# Mutating a nanobody against an MmcQ-like protein

The nanobody covered a surface of an MmcQ-like protein from Micrococcales where strands rich in hydrophobic side chains met loops carrying aromatic and polar ones. All structures and binding changes described here were computational predictions, not experimental observations.

Target sequence: MFTIEDAMTACAAFPATELSYPFGEDTPVFKVVGKVFAVLDAEQGPGRITLKADPEDAKALVSTFAEVIPGYHMNKKHWITVALPSATVPAEDLIRDSWELVVAGLPRHQRPQG

Starting nanobody: QVQLQESGGGLVQPGGSLRLSCSASGSTSKIFSMGWYRQALGKQRELVANINVFEITDYIDSVKGRFTISRDNAKNMVYLQMNSLKPEDTAVYFCNAEVFSHFWDPDPEHYWGQGTQVTVSS

Predicted starting complex, target first:
Amino acid sequence: MFTIEDAMTACAAFPATELSYPFGEDTPVFKVVGKVFAVLDAEQGPGRITLKADPEDAKALVSTFAEVIPGYHMNKKHWITVALPSATVPAEDLIRDSWELVVAGLPRHQRPQG
Amino acid sequence: QVQLQESGGGLVQPGGSLRLSCSASGSTSKIFSMGWYRQALGKQRELVANINVFEITDYIDSVKGRFTISRDNAKNMVYLQMNSLKPEDTAVYFCNAEVFSHFWDPDPEHYWGQGTQVTVSS
Repeated sequence: MFTIEDAMTACAAFPATELSYPFGEDTPVFKVVGKVFAVLDAEQGPGRITLKADPEDAKALVSTFAEVIPGYHMNKKHWITVALPSATVPAEDLIRDSWELVVAGLPRHQRPQG
Repeated sequence: QVQLQESGGGLVQPGGSLRLSCSASGSTSKIFSMGWYRQALGKQRELVANINVFEITDYIDSVKGRFTISRDNAKNMVYLQMNSLKPEDTAVYFCNAEVFSHFWDPDPEHYWGQGTQVTVSS
């Protein structure tokens, strides 16, 4: 089972990751070089994480997994929301993919070293 | 409550450019996103471009590469730079702000400006 706590740990482990709470204690936001790559719902009860995804992957994930919906309050072509905990969705890989996608959008000289 | 004030509309020839501006006032601290919708005569209002507090943008496909949305958070302003305008872009353009009390709220409130006319005609 990949939990909301596992997601917090995974997000925090990437280079140049910044954690903040712009929407309050129950909504952790992770950024890399000022750009969001993960928004978590850490309220009491089931958790959620919103992540960037390649548009074709986002479509496939939403159609394949009941736990995955189009990104909550985000661009739905490029963002997904994953319900946690999950035993079936490869959430750790999706978190890494989100960070990598955001980094790839940065100017090369601003990209964190790995 | 949020009040939105638009400017920058007008008449322009095909291939021309316009820059729309929208200022927000009132209870602006809870604005999650701002954007532009348009409504052509006899048609439903449609999203054109949106930008949220994370600066994540969304565009309708027909304007990608021609329109750019940007945001000045210090001034509570949003801008729409419209280049390579086509007659099909003719519409009333409305500024919109989405407000919610909690990020995970499924039903945000929408606030609207009065609309500004953009006419692209040869």

Numbering runs sequentially along each chain, without an antibody scheme. The target's strands contributed Val29, Val36, Val39, Trp79 and Thr81 to the site, and its loops included Phe23 and the stretch from Tyr72 to Lys77. Each mutant was compared with the parent sequence, the best binder design up to that point.

## 1. F103S

In CDR3, the binder's Phe103 lay against target Phe23, Thr27 and Val39, with a backbone hydrogen bond to His73. Serine was predicted to be strongly deleterious, and the mutant could not be placed reliably. Such a small, polar side chain probably left the hydrophobic patch unfilled.

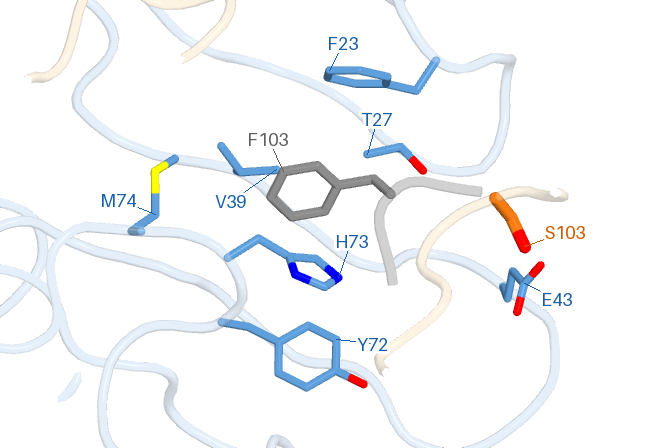
F103S laid onto the parent's pose, with the old side chain gray, the new one orange, and target residues, including Phe23, Thr27 and Val39, blue. In every panel, a dashed line is a polar contact in that particular model; the text goes by what most predictions agree on, which may be fewer bonds.

## 2. F32T/F54M

Binder Phe32 in CDR1 touched target Phe23 and His73, while Phe54 in CDR2 nestled among target Phe23, Val29, Val36, Val39 and Met74. The mutant came out far behind in the prediction, with no dependable binding geometry. Both rings had bordered target Phe23, and either loss could have been responsible.

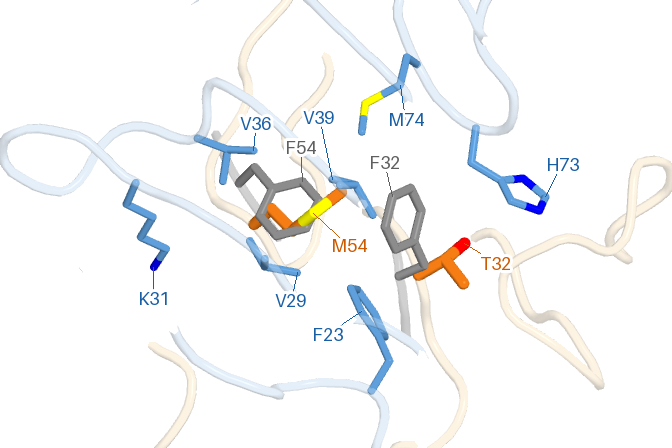
F32T/F54M with target Phe23, Val29, Val36, Val39, His73 and Met74.

## 3. N52A/F54A/D58F

These mutations all fell in CDR2. Binder Asn52 grazed target His73 and Met74, Phe54 occupied the valine-lined patch, and Asp58 hydrogen-bonded to target Asn75. The combination was predicted to be highly deleterious, and its position on the target was uncertain. Removing the Phe54 ring was a plausible cause, though it was not isolated.

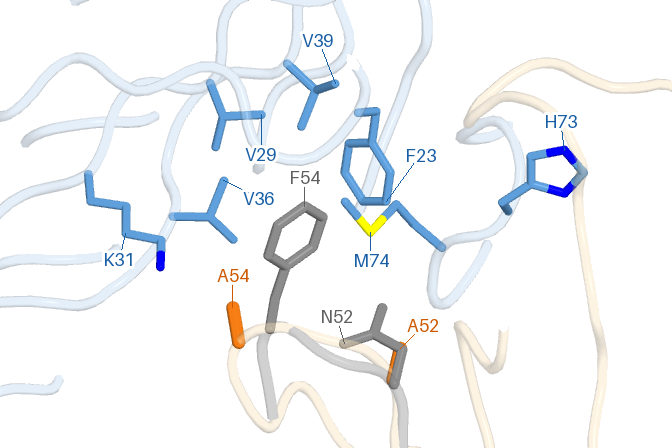
N52A and F54A laid onto the parent's pose near target Phe23, Val39, His73 and Met74.

## 4. F32Y/D105S

Binder Phe32 contacted target Phe23 and His73, and Asp105 in CDR3 made a backbone hydrogen bond to that histidine. The pair was predicted to be neutral. Tyr32 kept only the Phe23 contact, Ser105 bonded through its backbone to target Tyr72 instead, and binder Pro108 lost touch with His73. A backbone interaction may have made few demands on side chain 105.

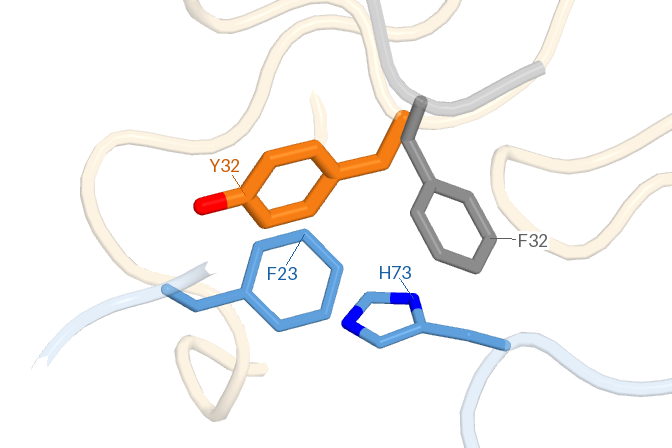
F32Y beside target Phe23 and His73.

## 5. D58P

Binder Asp58 rested against target Asn75 and hydrogen-bonded to it. Proline put the mutant far behind in the prediction, without a trustworthy pose. It restricts the backbone and lacks an amide hydrogen, so it may have disturbed neighboring binder Thr57, whose backbone also bonded to Asn75.

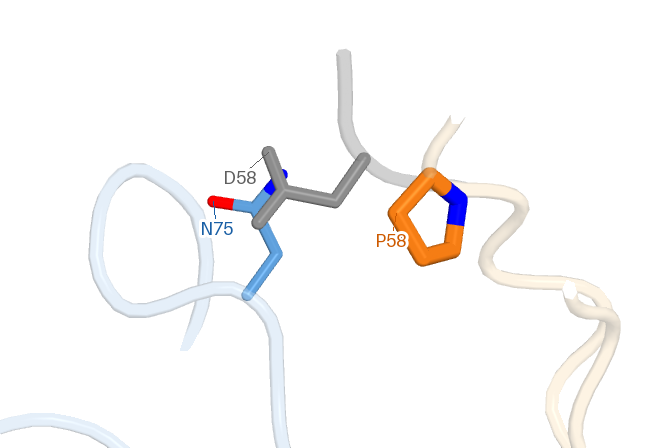
D58P beside target Asn75.

## 6. H102R

The binder's His102 in CDR3 only brushed target Thr27. With arginine, the prediction came out about level. Arg102 formed a salt bridge with target Glu43, and binder Phe103 gained contact with target Met74. Exposed charge pairs often yield little because they compete with water, which may have applied here.

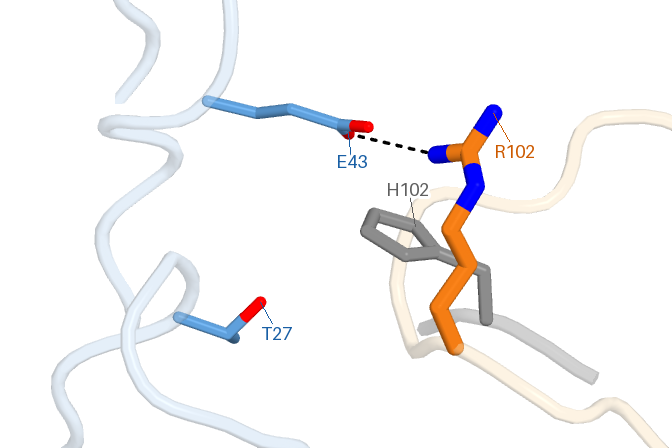
H102R with target Thr27 and Glu43.

## 7. F32Y/F100P/H102R

Binder Phe32 touched target Phe23 and His73, Phe100 in CDR3 leaned on His73, and His102 skimmed target Thr27. Together the mutations were predicted to be neutral. Tyr32 kept its contacts and, like binder Asn52, gained a hydrogen bond to the target His73 backbone. Arg102 again paired with target Glu43, while Pro100 scarcely reached His73. Either the ring at 100 was dispensable or the new bonds offset its loss.

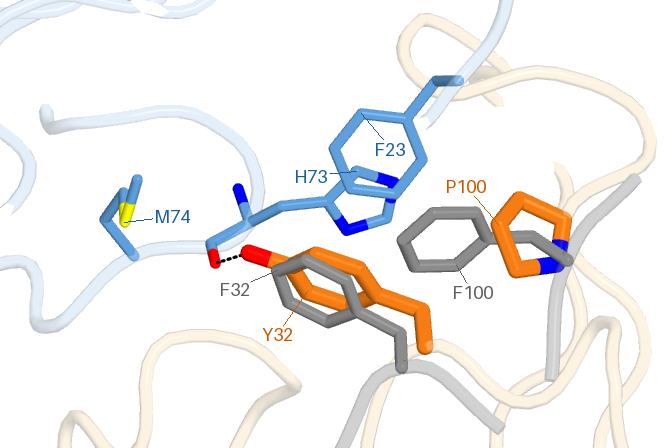
F32Y and F100P near target Phe23, His73 and Met74.

## 8. D58E

Here binder Asp58, hydrogen-bonded to target Asn75, was lengthened by one carbon. The predicted effect was negligible. Glu58 made only glancing contact with Asn75, suggesting that the hydrogen bond was not essential and that proline's cost had come from the backbone.

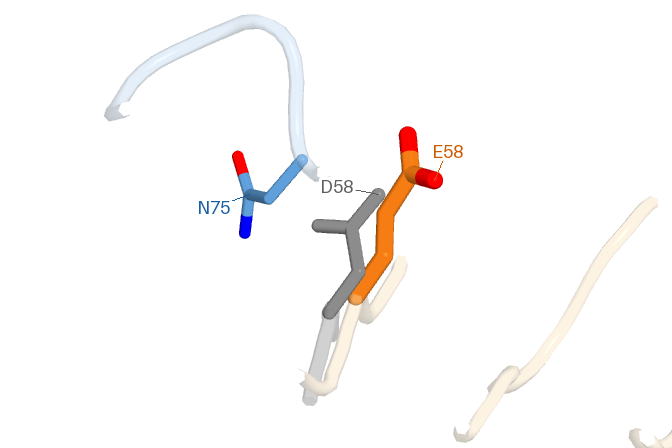
D58E next to target Asn75.

## 9. I56W/D58N

In CDR2, binder Ile56 sat against target Met74 and Trp79, near the contact between Asp58 and target Asn75. This mutant was predicted to be severely deleterious and had no well-defined placement. Since position 58 had tolerated glutamate, crowding by tryptophan seemed plausible, but loss of the negative charge could not be excluded.

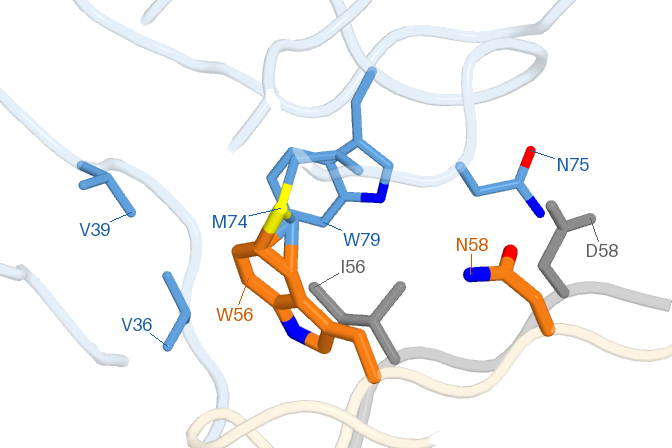
I56W/D58N with target Met74, Asn75 and Trp79.

## 10. S33M/F103Y

Binder Ser33 in CDR1 had no persistent target contact, whereas Phe103 covered target Phe23, Thr27 and Val39. The mutant came out ahead in the prediction and became the parent sequence. Met33 reached target His73, and Tyr103 added contact with it while retaining the phenylalanine's interactions. Binder Asn52 gained a hydrogen bond to the His73 backbone, although Phe32 and Pro108 lost contact with that residue and the Asp105 backbone bond moved to target Tyr72. A better fit around the histidine might explain the gain, but neither mutation could be credited alone.

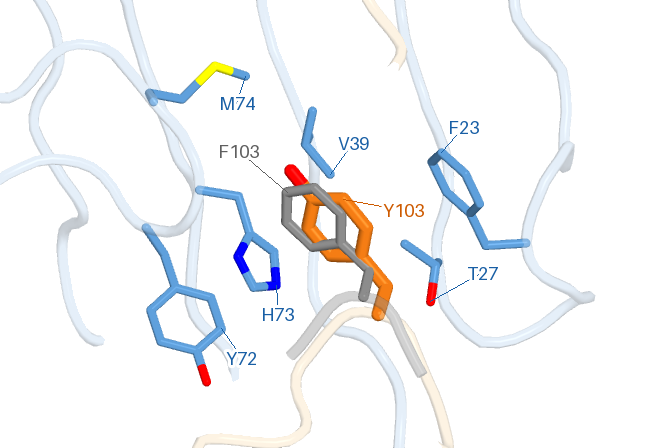
F103Y with target Phe23, Thr27, Val39 and His73.

## 11. F54M/F100L

Binder Phe54 now touched target Lys31 as well as Phe23, Met74 and the valines, and Phe100 lay on target His73. The prediction placed this mutant well behind, by a large margin. Met54 kept all but the Lys31 contact and Leu100 still met His73, while binder Trp104 lost a hydrogen bond to the target Leu40 backbone. These modest shifts did not fully explain the drop; flexible methionine may have filled the patch less well than a flat ring.

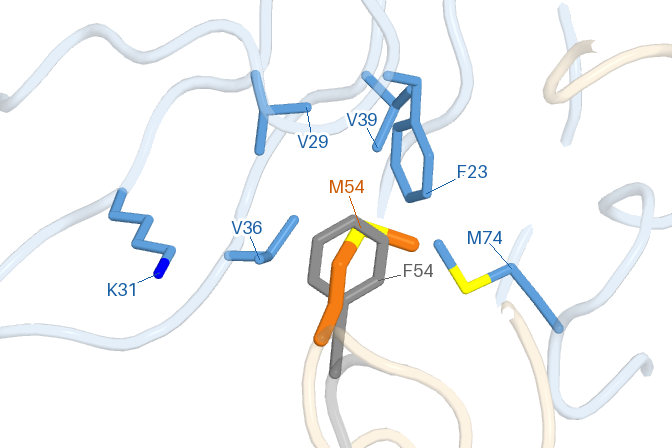
F54M among target Phe23, Val29, Lys31, Val36, Val39 and Met74.

## 12. E55D/F100Y/P108I

Binder Glu55 in CDR2 and Pro108 in CDR3 made no lasting target contacts, and Phe100 touched target His73. The combination was predicted to be beneficial, and all three mutations entered the parent sequence. Tyr100 stayed on His73, while Asp55 and Ile108 remained without steady partners. Binder Phe32 regained His73 and Trp104 reached target Thr27. The loops may have settled more favorably, but the contacts singled out no mutation.

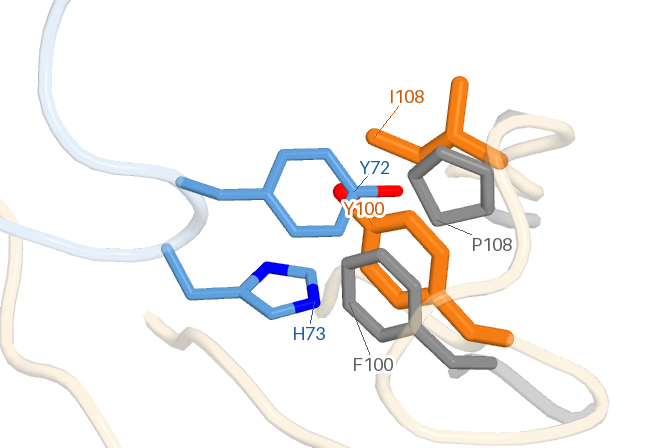
F100Y and P108I near target Tyr72 and His73.

## 13. Y103V/D105E

Binder Tyr103 spanned target Phe23, Thr27, Val39 and His73, and the Asp105 backbone bonded to target Tyr72. The mutant was predicted to be strongly deleterious, with no credible pose. Given the earlier serine result at 103, losing the ring was the likelier cause: valine is hydrophobic but probably too short.

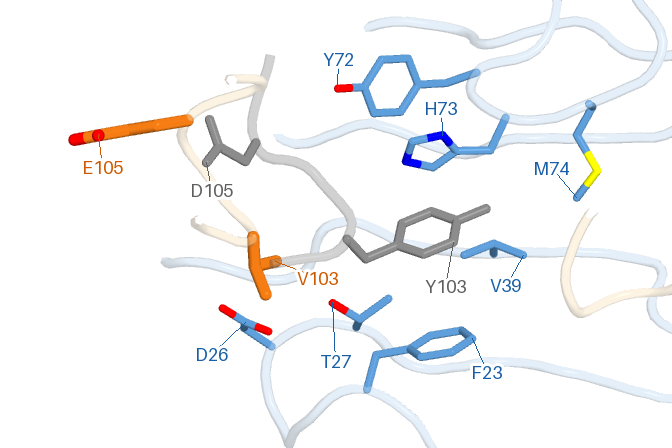
Y103V/D105E laid onto the parent's pose near target Phe23, Thr27, Val39, Tyr72 and His73.

## 14. V53M/Y100L

Binder Val53 in CDR2 contacted target Phe23, and Tyr100 contacted target His73. This pair came out behind in the prediction. Met53 extended to target Pro22, Leu100 retained His73, and binder Tyr103 gained a hydrogen bond to the target Tyr72 backbone. The added contacts left the decline unexplained, although both mutants carrying Leu100 had now fallen behind.

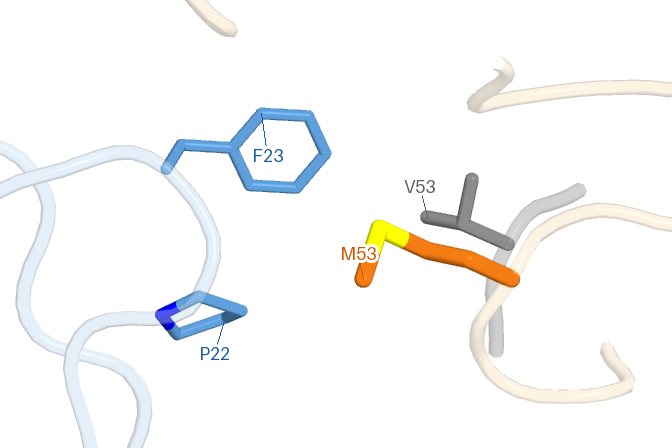
V53M beside target Pro22 and Phe23.

## 15. F54Y/Y100R

Binder Phe54 filled the patch between target Phe23, Met74 and the valines, while Tyr100 rested on target His73. A large deleterious effect was predicted, and the complex could not be modelled with confidence. A hydroxyl among nonpolar side chains could have been costly, as could the new positive charge at 100.

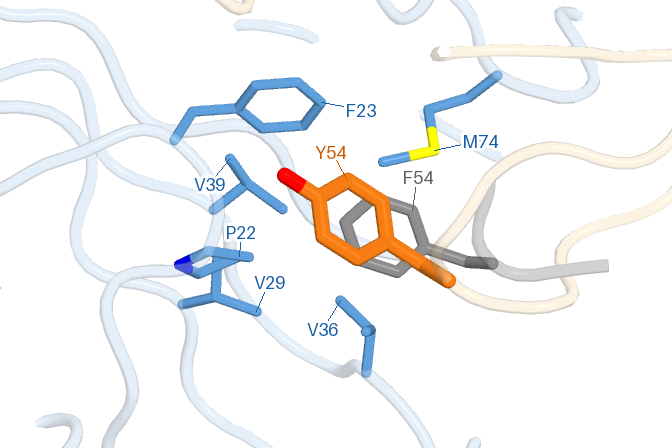
F54Y with target Phe23, Val29, Val36, Val39 and Met74.

## 16. F54W

Binder Phe54 was changed alone, within its surround of target Phe23, Val29, Val36, Val39 and Met74. Tryptophan was predicted to be deleterious. It touched the same residues, and binder Tyr103 gained a hydrogen bond to the target Tyr72 backbone. The likely problem was shape, with the larger indole fitting less comfortably than a phenyl ring.

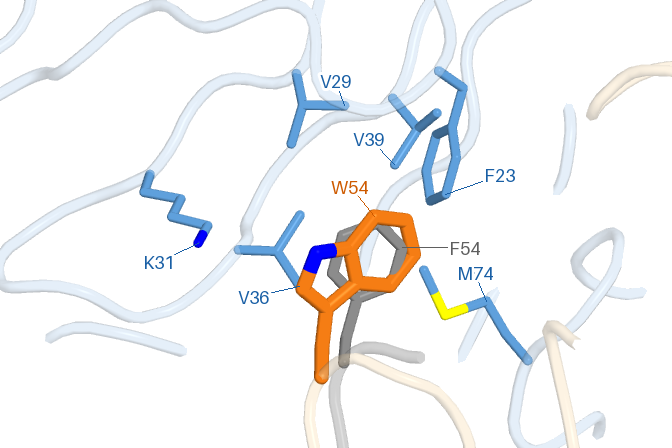
F54W among target Phe23, Val29, Val36, Val39 and Met74.

## 17. Y100N

Binder Tyr100 lay against target His73. Asparagine came out ahead in the prediction and was carried forward. Asn100 gave up that contact and hydrogen-bonded to target Tyr72, which binder Ile108 now also touched. A compact polar group apparently suited this spot better than a ring, perhaps by leaving CDR3 room to settle.

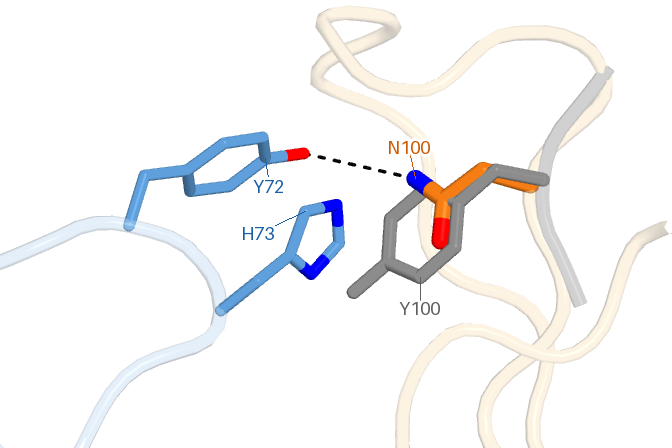
Y100N with target Tyr72 and His73.

## What the target wants from a binder

The best design carried S33M/E55D/Y100N/F103Y/P108I and came out far ahead of the start in the prediction.

Final nanobody: QVQLQESGGGLVQPGGSLRLSCSASGSTSKIFMMGWYRQALGKQRELVANINVFDITDYIDSVKGRFTISRDNAKNMVYLQMNSLKPEDTAVYFCNAEVNSHYWDPDIEHYWGQGTQVTVSS

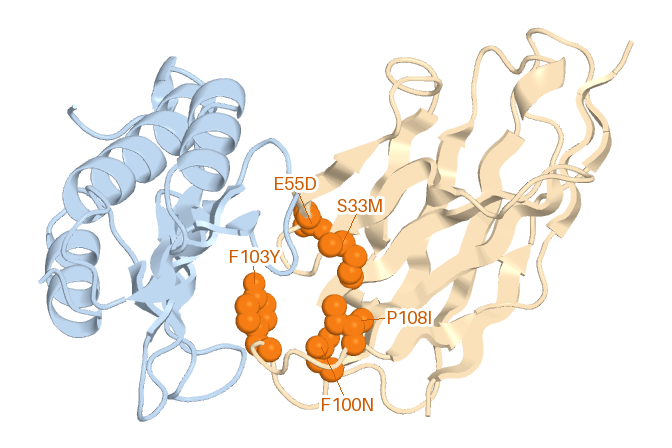
The final complex, with the target pale blue, the binder pale orange and side chains that differ from the start as orange spheres.

The predictions favored aromatic residues on the hydrophobic face around target Phe23 and Val39. Binder position 54 did best with phenylalanine, and 103 with tyrosine or phenylalanine. Binder Trp104 lay across target Val39, Leu40, Asp41, Arg48, Tyr72 and Thr81, although its importance was never tested by mutation.

Along the target loop from Tyr72 to Asn75, the favored design combined nonpolar contacts from binder Phe32, Met33, Ile56 and Ile108 with hydrogen bonds from Asn52, Asn100 and the backbones of residues 57, 103 and 105. Binder Asp61 kept its salt bridge to target Lys77, whereas adding one to target Glu43 brought no predicted benefit.

The predictions argued against small side chains at binder position 103, replacing Phe54, and proline at 58. Tryptophan at 56 and leucine or arginine at 100 were also suspect, but appeared only alongside other mutations.